# Mutating a minibinder against a bacterial DUF2218 domain-containing protein

Target sequence: MPTSTAAVATDRGGRYIKQLCSHFSKKAESVYDESSGHTVFEFGEARMTATDTELRLEVSAADEPLLGRVEYVVADHLERFAARDGLTVEWRRDT

Starting binder sequence: GFSESEKRDLFYYLFYLFSLLLDRGLGEPELYIFEYFGRVLVARNPEASRLFERVLAFAENPESYSAAERRQVRRDARRLFRILHREYGDDFD

This is the structural model for those sequences.
């Protein structure tokens, strides 16, 4: 199953997880706690984990175009919520 | 031509390929697809076309770009993908 990951340097990971999951819950099953989140879209899913210094993202989908869709949706929203911090998401695809 | 749903799928596939490009570059088959579908999606928008040509130049020879030049390519790409998303993407606003 195609999967991508990103590690975003931030000490606000928990805050961003809450913002992302609260927003996605309008159209998808999305749950979170202080340091983790999980969203299931019709087209794929995202898992989010925060430490004091890092927000880790893992996204997956059934095929490459769908993976691109999850990647775009998650990164676009995170970058909008974190505009003041100037965060960018760089996806890495493991083999 | 391509339907609106097909262009949405092509847009997300283009973003997938751009993500792959930044991670490890594109092989010749992926580069051909990136160029072809990128040109399809930007054809009606001169600003998107100009931005895509800059991103495509990077895709053809990423090793020749400095760290500063790669940052500029990422800014150009972000603007490009926001334009394309507005035209073809679906909405999780």
């Amino acid at each position: 199953m195609p999967t991508s990951t990103a590690a975003v340097a931030t000490d606000r990971g928990g805050r961003y997880i809450k913002q992302l999951c609260s927003h996605f819950s309008k159209k998808a099953e999305s749950v979170y706690d202080e340091s983790s989140g999980h969203t299931v879209f019709e087209f794929g899913e995202a898992r989010m984990t925060a430490t004091d210094t890092e927000l880790r993202l893992e996204v997956s989908a059934a095929d490459e175009p769908l993976l691109g869709r999850v990647e775009y949706v998650v990164a676009d929203h995170l970058e909008r919520f974190a505009a003041r911090d100037g965060l960018t998401v760089e996806w890495r695809r493991d083999t | 031509g391509f339907s609106e749903s097909e262009k949405r799928d092509l847009f997300y596939y283009l973003f997938y390929l751009f993500s792959l490009l930044l991670d490890r570059g594109l092989g010749e088959p992926e580069l051909y697809i990136f160029e072809y579908f990128g040109r399809v999606l930007v054809a009606r928008n001169p600003e998107a076309s100009r931005l895509f040509e800059r991103v495509l130049a990077f895709a053809e020879n990423p090793e020749s770009y400095s760290a500063a030049e790669r940052r500029q390519v990422r800014r150009d790409a972000r603007r490009l993908f926001r334009i394309l998303h507005r035209e073809y993407g679906d909405d999780f606003d």

Nothing here was measured in a lab: the structures and the effect of every mutation are computed predictions.

## 1. Tyr16Phe and Ser19Phe

It would seem that Tyr16Phe with Ser19Phe, both in the binder's first helix, leaves predicted affinity much lower. Phe16 keeps the tyrosine's packing against target Glu64, Leu67 and Arg93, adding a backbone hydrogen bond to Arg93. Phe19 trades the serine's hydrogen bond to target Glu71 for packing on Glu90 and Trp91, and binder Asp23 loses its bond to the target's Arg93 backbone. The lost polar contacts may be the cost. The starting sequence remains the working design.

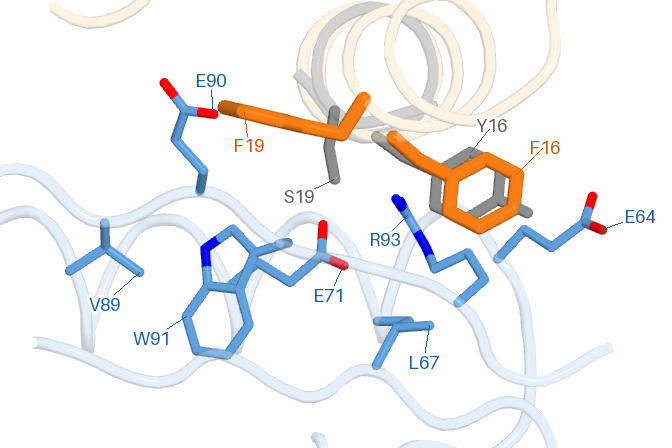
Tyr16Phe and Ser19Phe near target Glu64, Leu67, Glu71, Trp91 and Arg93, with old side chains gray, new ones orange and target residues blue. Throughout, dashed lines are the polar contacts of just the one model drawn; a bond that most other predictions lack is treated as absent in the text.

## 2. Tyr13Met, Asp23Ser and His85Gly

The Tyr13Met, Asp23Ser and His85Gly variant is expected to leave the binder far less able to bind. In helix 1, Met13 keeps target Pro65 but loses Glu64, while Ser23 gives up the aspartate's hold on target Arg92 and Arg93. In helix 4, Gly85 has no side chain to replace the histidine against target Tyr72. Contacts thin at all three sites, so the blame cannot be assigned.

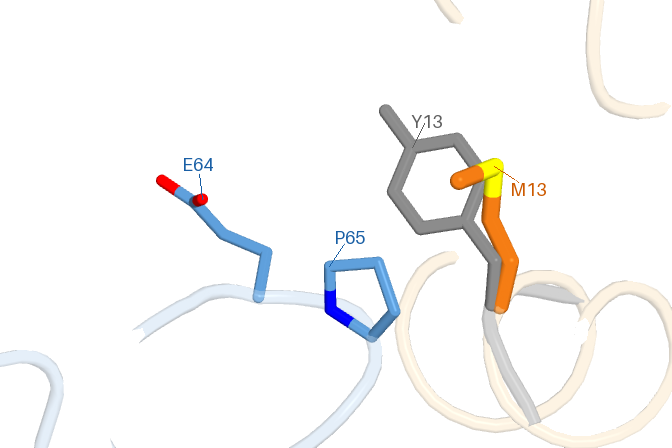
Tyr13Met beside target Glu64 and Pro65.

## 3. Leu20Thr

The predicted binding verdict for Leu20Thr is an improvement. The leucine, in helix 1, has no lasting contact with the target, whereas threonine hydrogen-bonds to target Arg93. A small hydroxyl-bearing side chain probably suits this charged neighbor better than a hydrocarbon does. This becomes the working design.

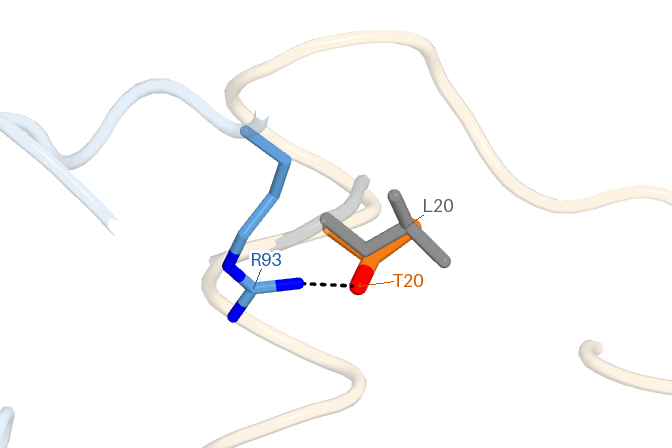
Leu20Thr beside target Arg93.

## 4. Phe81Met

Phe81Met appears to leave computed affinity much lower. Both side chains only graze target Tyr72 from helix 4, and binder Arg78 actually gains contacts with target Thr88 and Val89. The contacts do not explain the drop; perhaps the ring supports the binder's own helix packing. Phe81 stays.

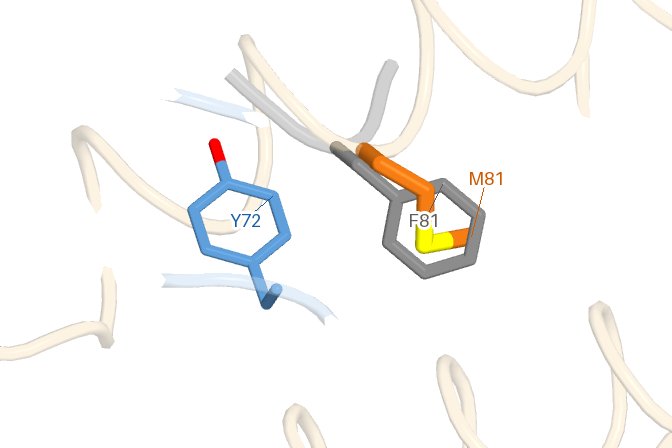
Phe81Met beside target Tyr72.

## 5. Tyr12Trp and Asp90Gln

The variant with Tyr12Trp and Asp90Gln is predicted to bind less well. In helix 1, the larger indole keeps target Arg69 and Tyr72 but exchanges Gly68 for Pro65. In the binder's C-terminal tail, neutral Gln90 loses the salt bridge to target Arg69. Binder Asp91 picks up that bridge and Ser19 bonds to target Arg93, apparently without making up the difference. Neither mutation is kept.

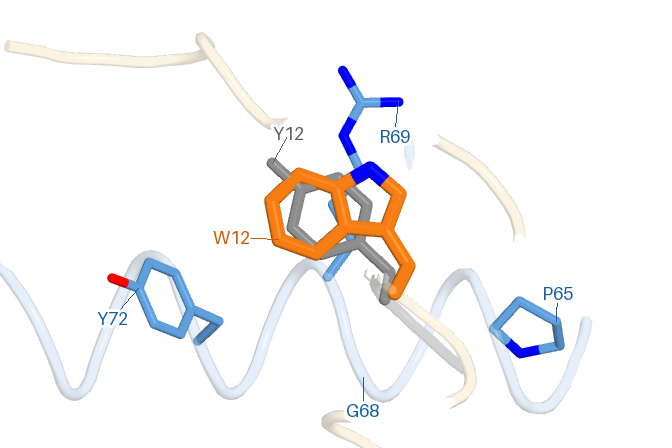
Tyr12Trp among target Pro65, Gly68, Arg69 and Tyr72.

## 6. Phe11Met, Tyr16Glu and Phe81Leu

For Phe11Met, Tyr16Glu and Phe81Leu together, modelled binding is sharply worse. Met11, in helix 1, loses target Tyr72, although Leu81 now packs against it. Glu16 forms a salt bridge with target Arg93, but abandons Leu67 and brings negative charge close to Glu71. Binder Tyr12, Phe15 and Thr20 also lose contacts, suggesting that the whole helix sits less well without these rings.

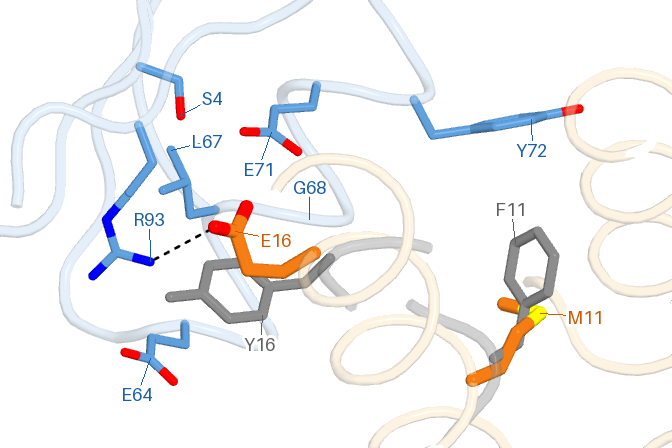
Tyr16Glu and Phe11Met with target Glu64, Leu67, Glu71, Tyr72 and Arg93.

## 7. Asp9Arg and Phe15Tyr

It would seem that Asp9Arg with Phe15Tyr leaves predicted affinity higher. Early in helix 1, Asp9 only brushes target Pro65; arginine packs against it and forms a salt bridge with target Asp63. Tyr15 keeps the phenylalanine's contacts with target Gly68, Glu71 and Tyr72, and binder Asp93 gains a backbone hydrogen bond to target His23. The charge reversal is the more obvious explanation, though it is not isolated. Both mutations join the working design.

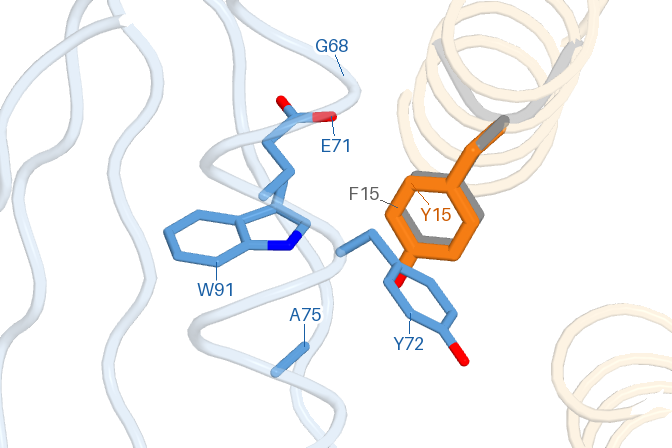
Phe15Tyr among target Gly68, Glu71, Tyr72, Ala75 and Trp91.

## 8. Arg9Lys, Tyr13His and Arg74Lys

The Arg9Lys, Tyr13His and Arg74Lys variant is expected to weaken binding. Lys9 and His13 both still touch target Pro65, but lose Asp63 and Glu64 respectively. In helix 4, Lys74 retains the salt bridge to target Glu90 without the arginine's packing. Despite a new bridge from binder Asp93 to target Arg80, the smaller side chains seem to fit less fully. The working design stands.

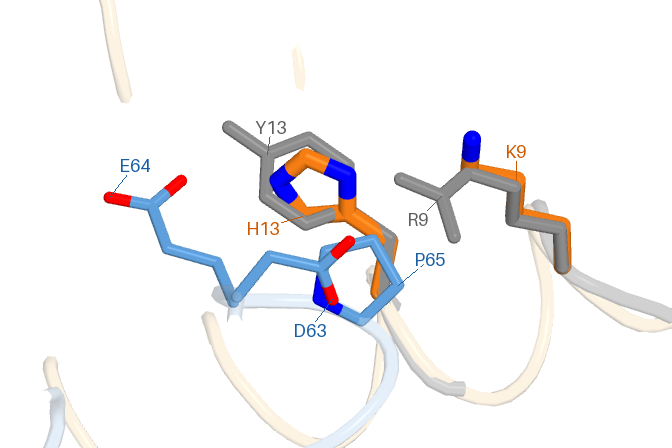
Tyr13His and Arg9Lys beside target Asp63, Glu64 and Pro65.

## 9. Ser19Asp

The computed verdict on Ser19Asp is that binding holds about steady. Aspartate gives up the hydrogen bond to target Glu71 and puts a like charge beside it, while binder Arg74 loses packing on target Glu90. New packing against target Glu71 and Trp91 may compensate. Ser19 is retained.

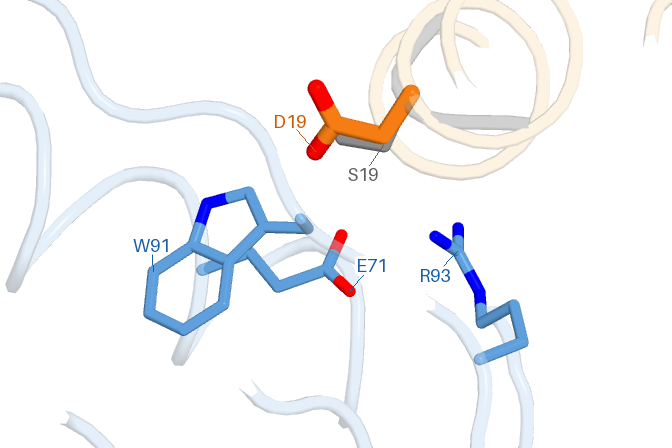
Ser19Asp near target Glu71, Trp91 and Arg93.

## 10. Tyr16Arg

Tyr16Arg appears to lower predicted affinity. Arginine keeps target Leu67 and makes salt bridges with Glu64 and Glu71. However, it replaces the tyrosine's packing and hydrogen bonding to target Arg93 with a like-charge encounter, and binder Thr20 loses its bond to that residue too. With both charges lining this site, a neutral ring is plausibly the better compromise, and Tyr16 stays.

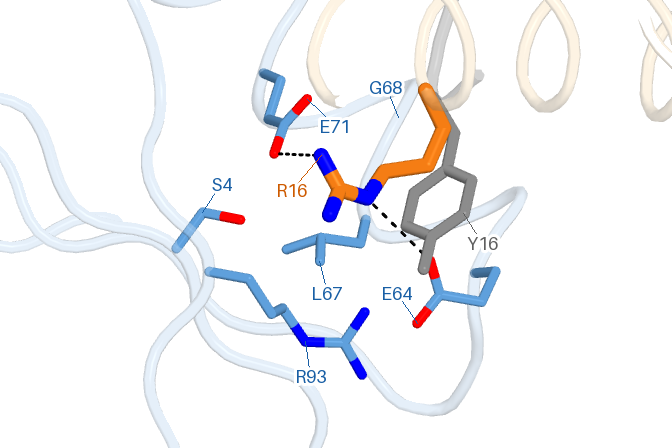
Tyr16Arg among target Glu64, Leu67, Glu71 and Arg93.

## 11. Arg9Gln, Tyr12Phe and Phe81Met

The variant combining Arg9Gln, Tyr12Phe and Phe81Met is modelled as far less able to bind. Gln9 loses target Asp63 and Pro65, Phe12 keeps Arg69 but loses Gly68, and Met81 eases away from Tyr72. New hydrogen bonds from binder Tyr16, Arg78 and His85 do not rescue it. Phe81Met was very costly alone, so this says little about the other two.

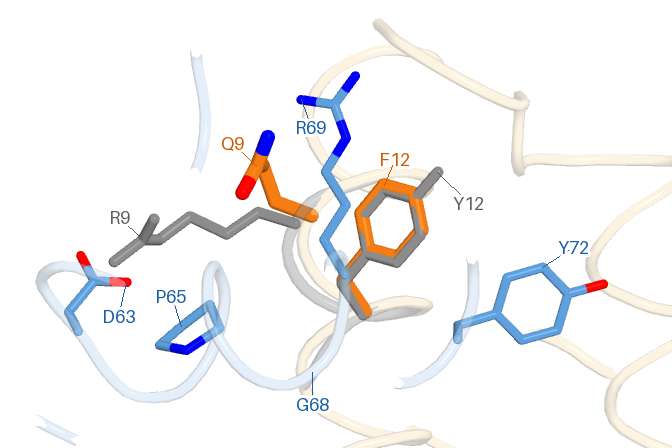
Tyr12Phe and Arg9Gln with target Asp63, Pro65, Gly68, Arg69 and Tyr72.

## 12. Ser19Lys, Asp90Trp and Phe92Gln

With Ser19Lys, Asp90Trp and Phe92Gln, predicted binding is much worse. Lys19 touches target Trp91 but loses the bond to Glu71, and Trp90 loses target Arg69. Phe92, in the tail, nestles among target Phe24, Lys27, Phe41, Phe43 and Val73; polar glutamine merely skims Lys27 and Arg69. Vacating that largely hydrophobic pocket is a likely contributor, though binder Arg74, Arg78 and Asp91 lose contacts as well. None of the mutations is kept.

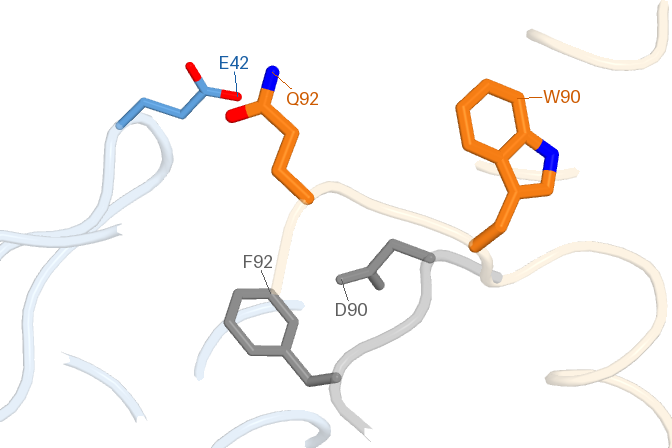
Phe92Gln and Asp90Trp near target Glu42, with the old binder laid onto the new pose.

## 13. Asp91Gly

It would seem that Asp91Gly leaves computed affinity about where it was. The aspartate's backbone hydrogen bond to target Lys27 fades to a slight touch with glycine, so this tail contact probably contributes little. The working design keeps Asp91.

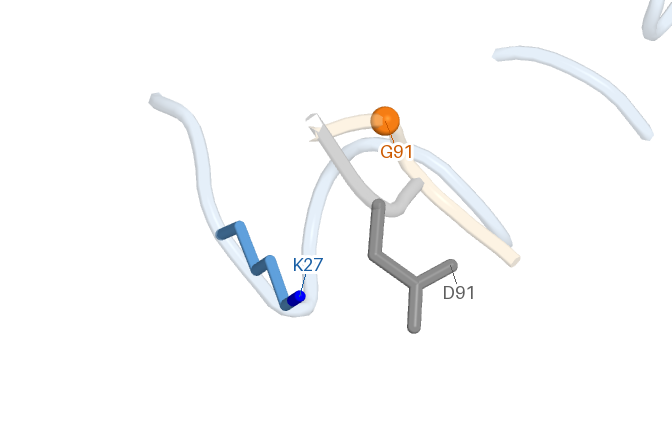
Asp91Gly beside target Lys27.

## 14. Ser19Asn, Tyr36Arg and Phe92Tyr

The Ser19Asn, Tyr36Arg and Phe92Tyr variant is expected to bind better. Asn19 preserves the hydrogen bond to target Glu71 and adds packing on Trp91. Tyr92 stays in the pocket, losing target Phe24 but making backbone hydrogen bonds to His23 and His77. Binder Asp23 bonds to the target's Arg93 backbone, while position 36, in helix 2, has no steady target contact either way. The gain cannot be credited to one mutation, and all three enter the working design.

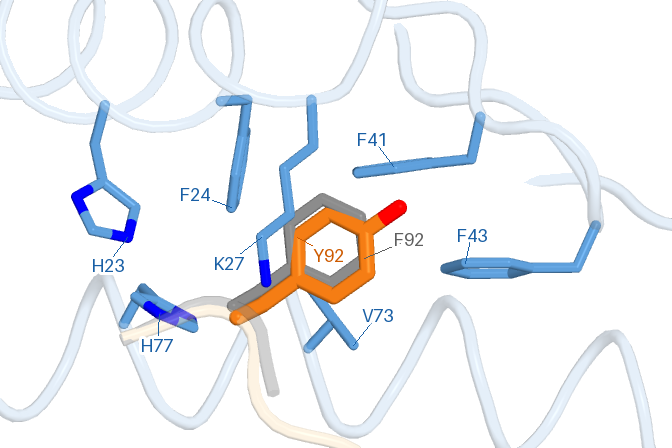
Phe92Tyr among target His23, Phe24, Lys27, Phe41, Phe43, Val73 and His77.

## 15. Tyr12Met and Asn19Gly

For Tyr12Met with Asn19Gly, the prediction is a steep loss of binding. Met12 keeps target Arg69 and reaches Pro65, but leaves Gly68 and Tyr72. Gly19 loses the bond to target Glu71 and most contact with Trp91, and binder Asp23 lets go of the target's Arg93 backbone. Glycine may also destabilize the helix. Both mutations are dropped.

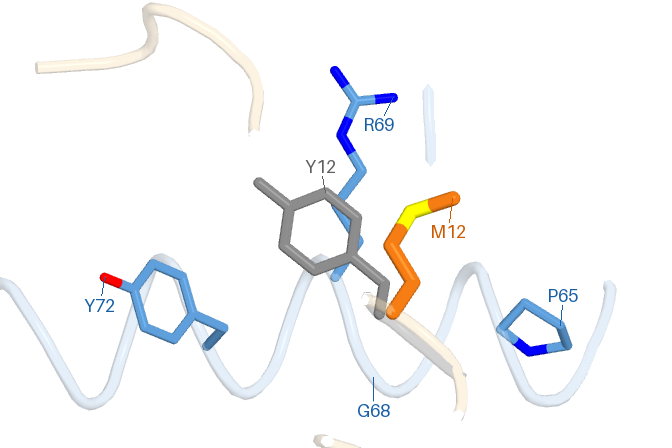
Tyr12Met among target Pro65, Gly68, Arg69 and Tyr72.

## 16. Gly27Ser

Gly27Ser appears to leave predicted affinity essentially unchanged. Neither residue makes a lasting target contact from this loop after helix 1, which fits the indifference. Gly27 stays.

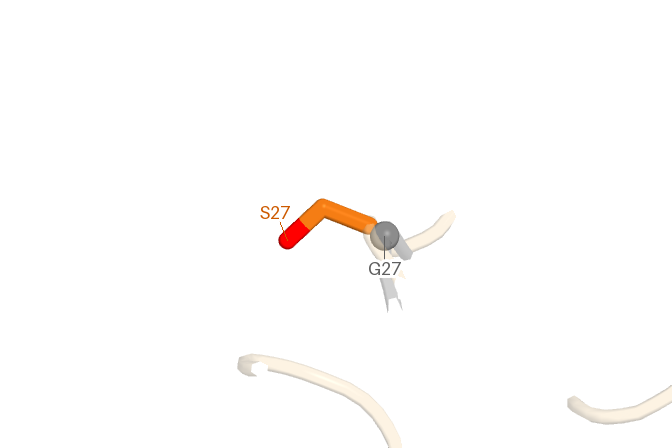
Gly27Ser, with no target residue close enough to draw.

## 17. Tyr13Met, Phe37Leu and Leu56Phe

The Tyr13Met, Phe37Leu and Leu56Phe variant is expected to bind about as well as the working design. Met13 now retains both target Glu64 and Pro65, and binder Tyr12 also reaches Pro65. Positions 37 and 56, in helices 2 and 3, do not engage the target before or after. Methionine's tolerance here hints that variant 2 suffered more from Asp23Ser or His85Gly, although the background differs. These mutations are not carried forward.

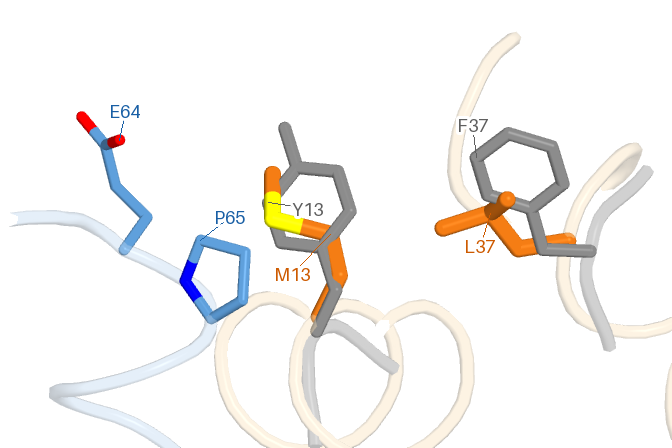
Tyr13Met and Phe37Leu, shown with target Glu64 and Pro65.

## The final design

The best design is variant 14, which differs from the start by Asp9Arg, Phe15Tyr, Ser19Asn, Leu20Thr, Tyr36Arg and Phe92Tyr. It is predicted to bind far better than the starting binder, and its interface is modelled with confidence.

Final sequence: GFSESEKRRLFYYLYYLFNTLLDRGLGEPELYIFERFGRVLVARNPEASRLFERVLAFAENPESYSAAERRQVRRDARRLFRILHREYGDDYD

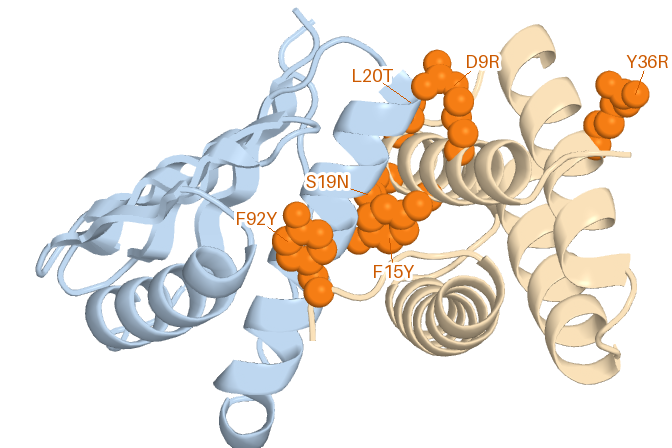
The final complex, with the target pale blue, the binder pale orange and side chains that differ from the start as orange spheres.

## What this target wants

The predictions favor an aromatic face on binder helix 1, with positions 11, 12, 15 and 16 covering the target helix from Glu64 to Tyr72. Position 16 does best as tyrosine, between the target's glutamates and Arg93, while position 13 can accept methionine.

Around that face, they favor matched polar partners: binder Arg9 for target Asp63, a small polar residue such as Asn19 for Glu71 and Trp91, Thr20 for Arg93, and Asp23 for Arg92 and the Arg93 backbone. Of these, only Thr20 shows a gain in isolation.

On helix 4, the favored design keeps binder Arg74 and Arg78 paired with target Glu90 and Glu79, His85 against target Tyr72, and phenylalanine at 81 despite its modest contact. In the tail, it keeps Asp90 opposite target Arg69 and an aromatic at 92 in the pocket formed by target Phe41, Phe43 and Val73. Binder positions 27 and 91 look forgiving.

The predictions argue against charge at 16 and methionine at 81. More tentatively, since these changes came in combinations, they disfavor replacing Tyr12, putting glycine or a large side chain at 19, and swapping the ring at 92 for a flexible polar side chain.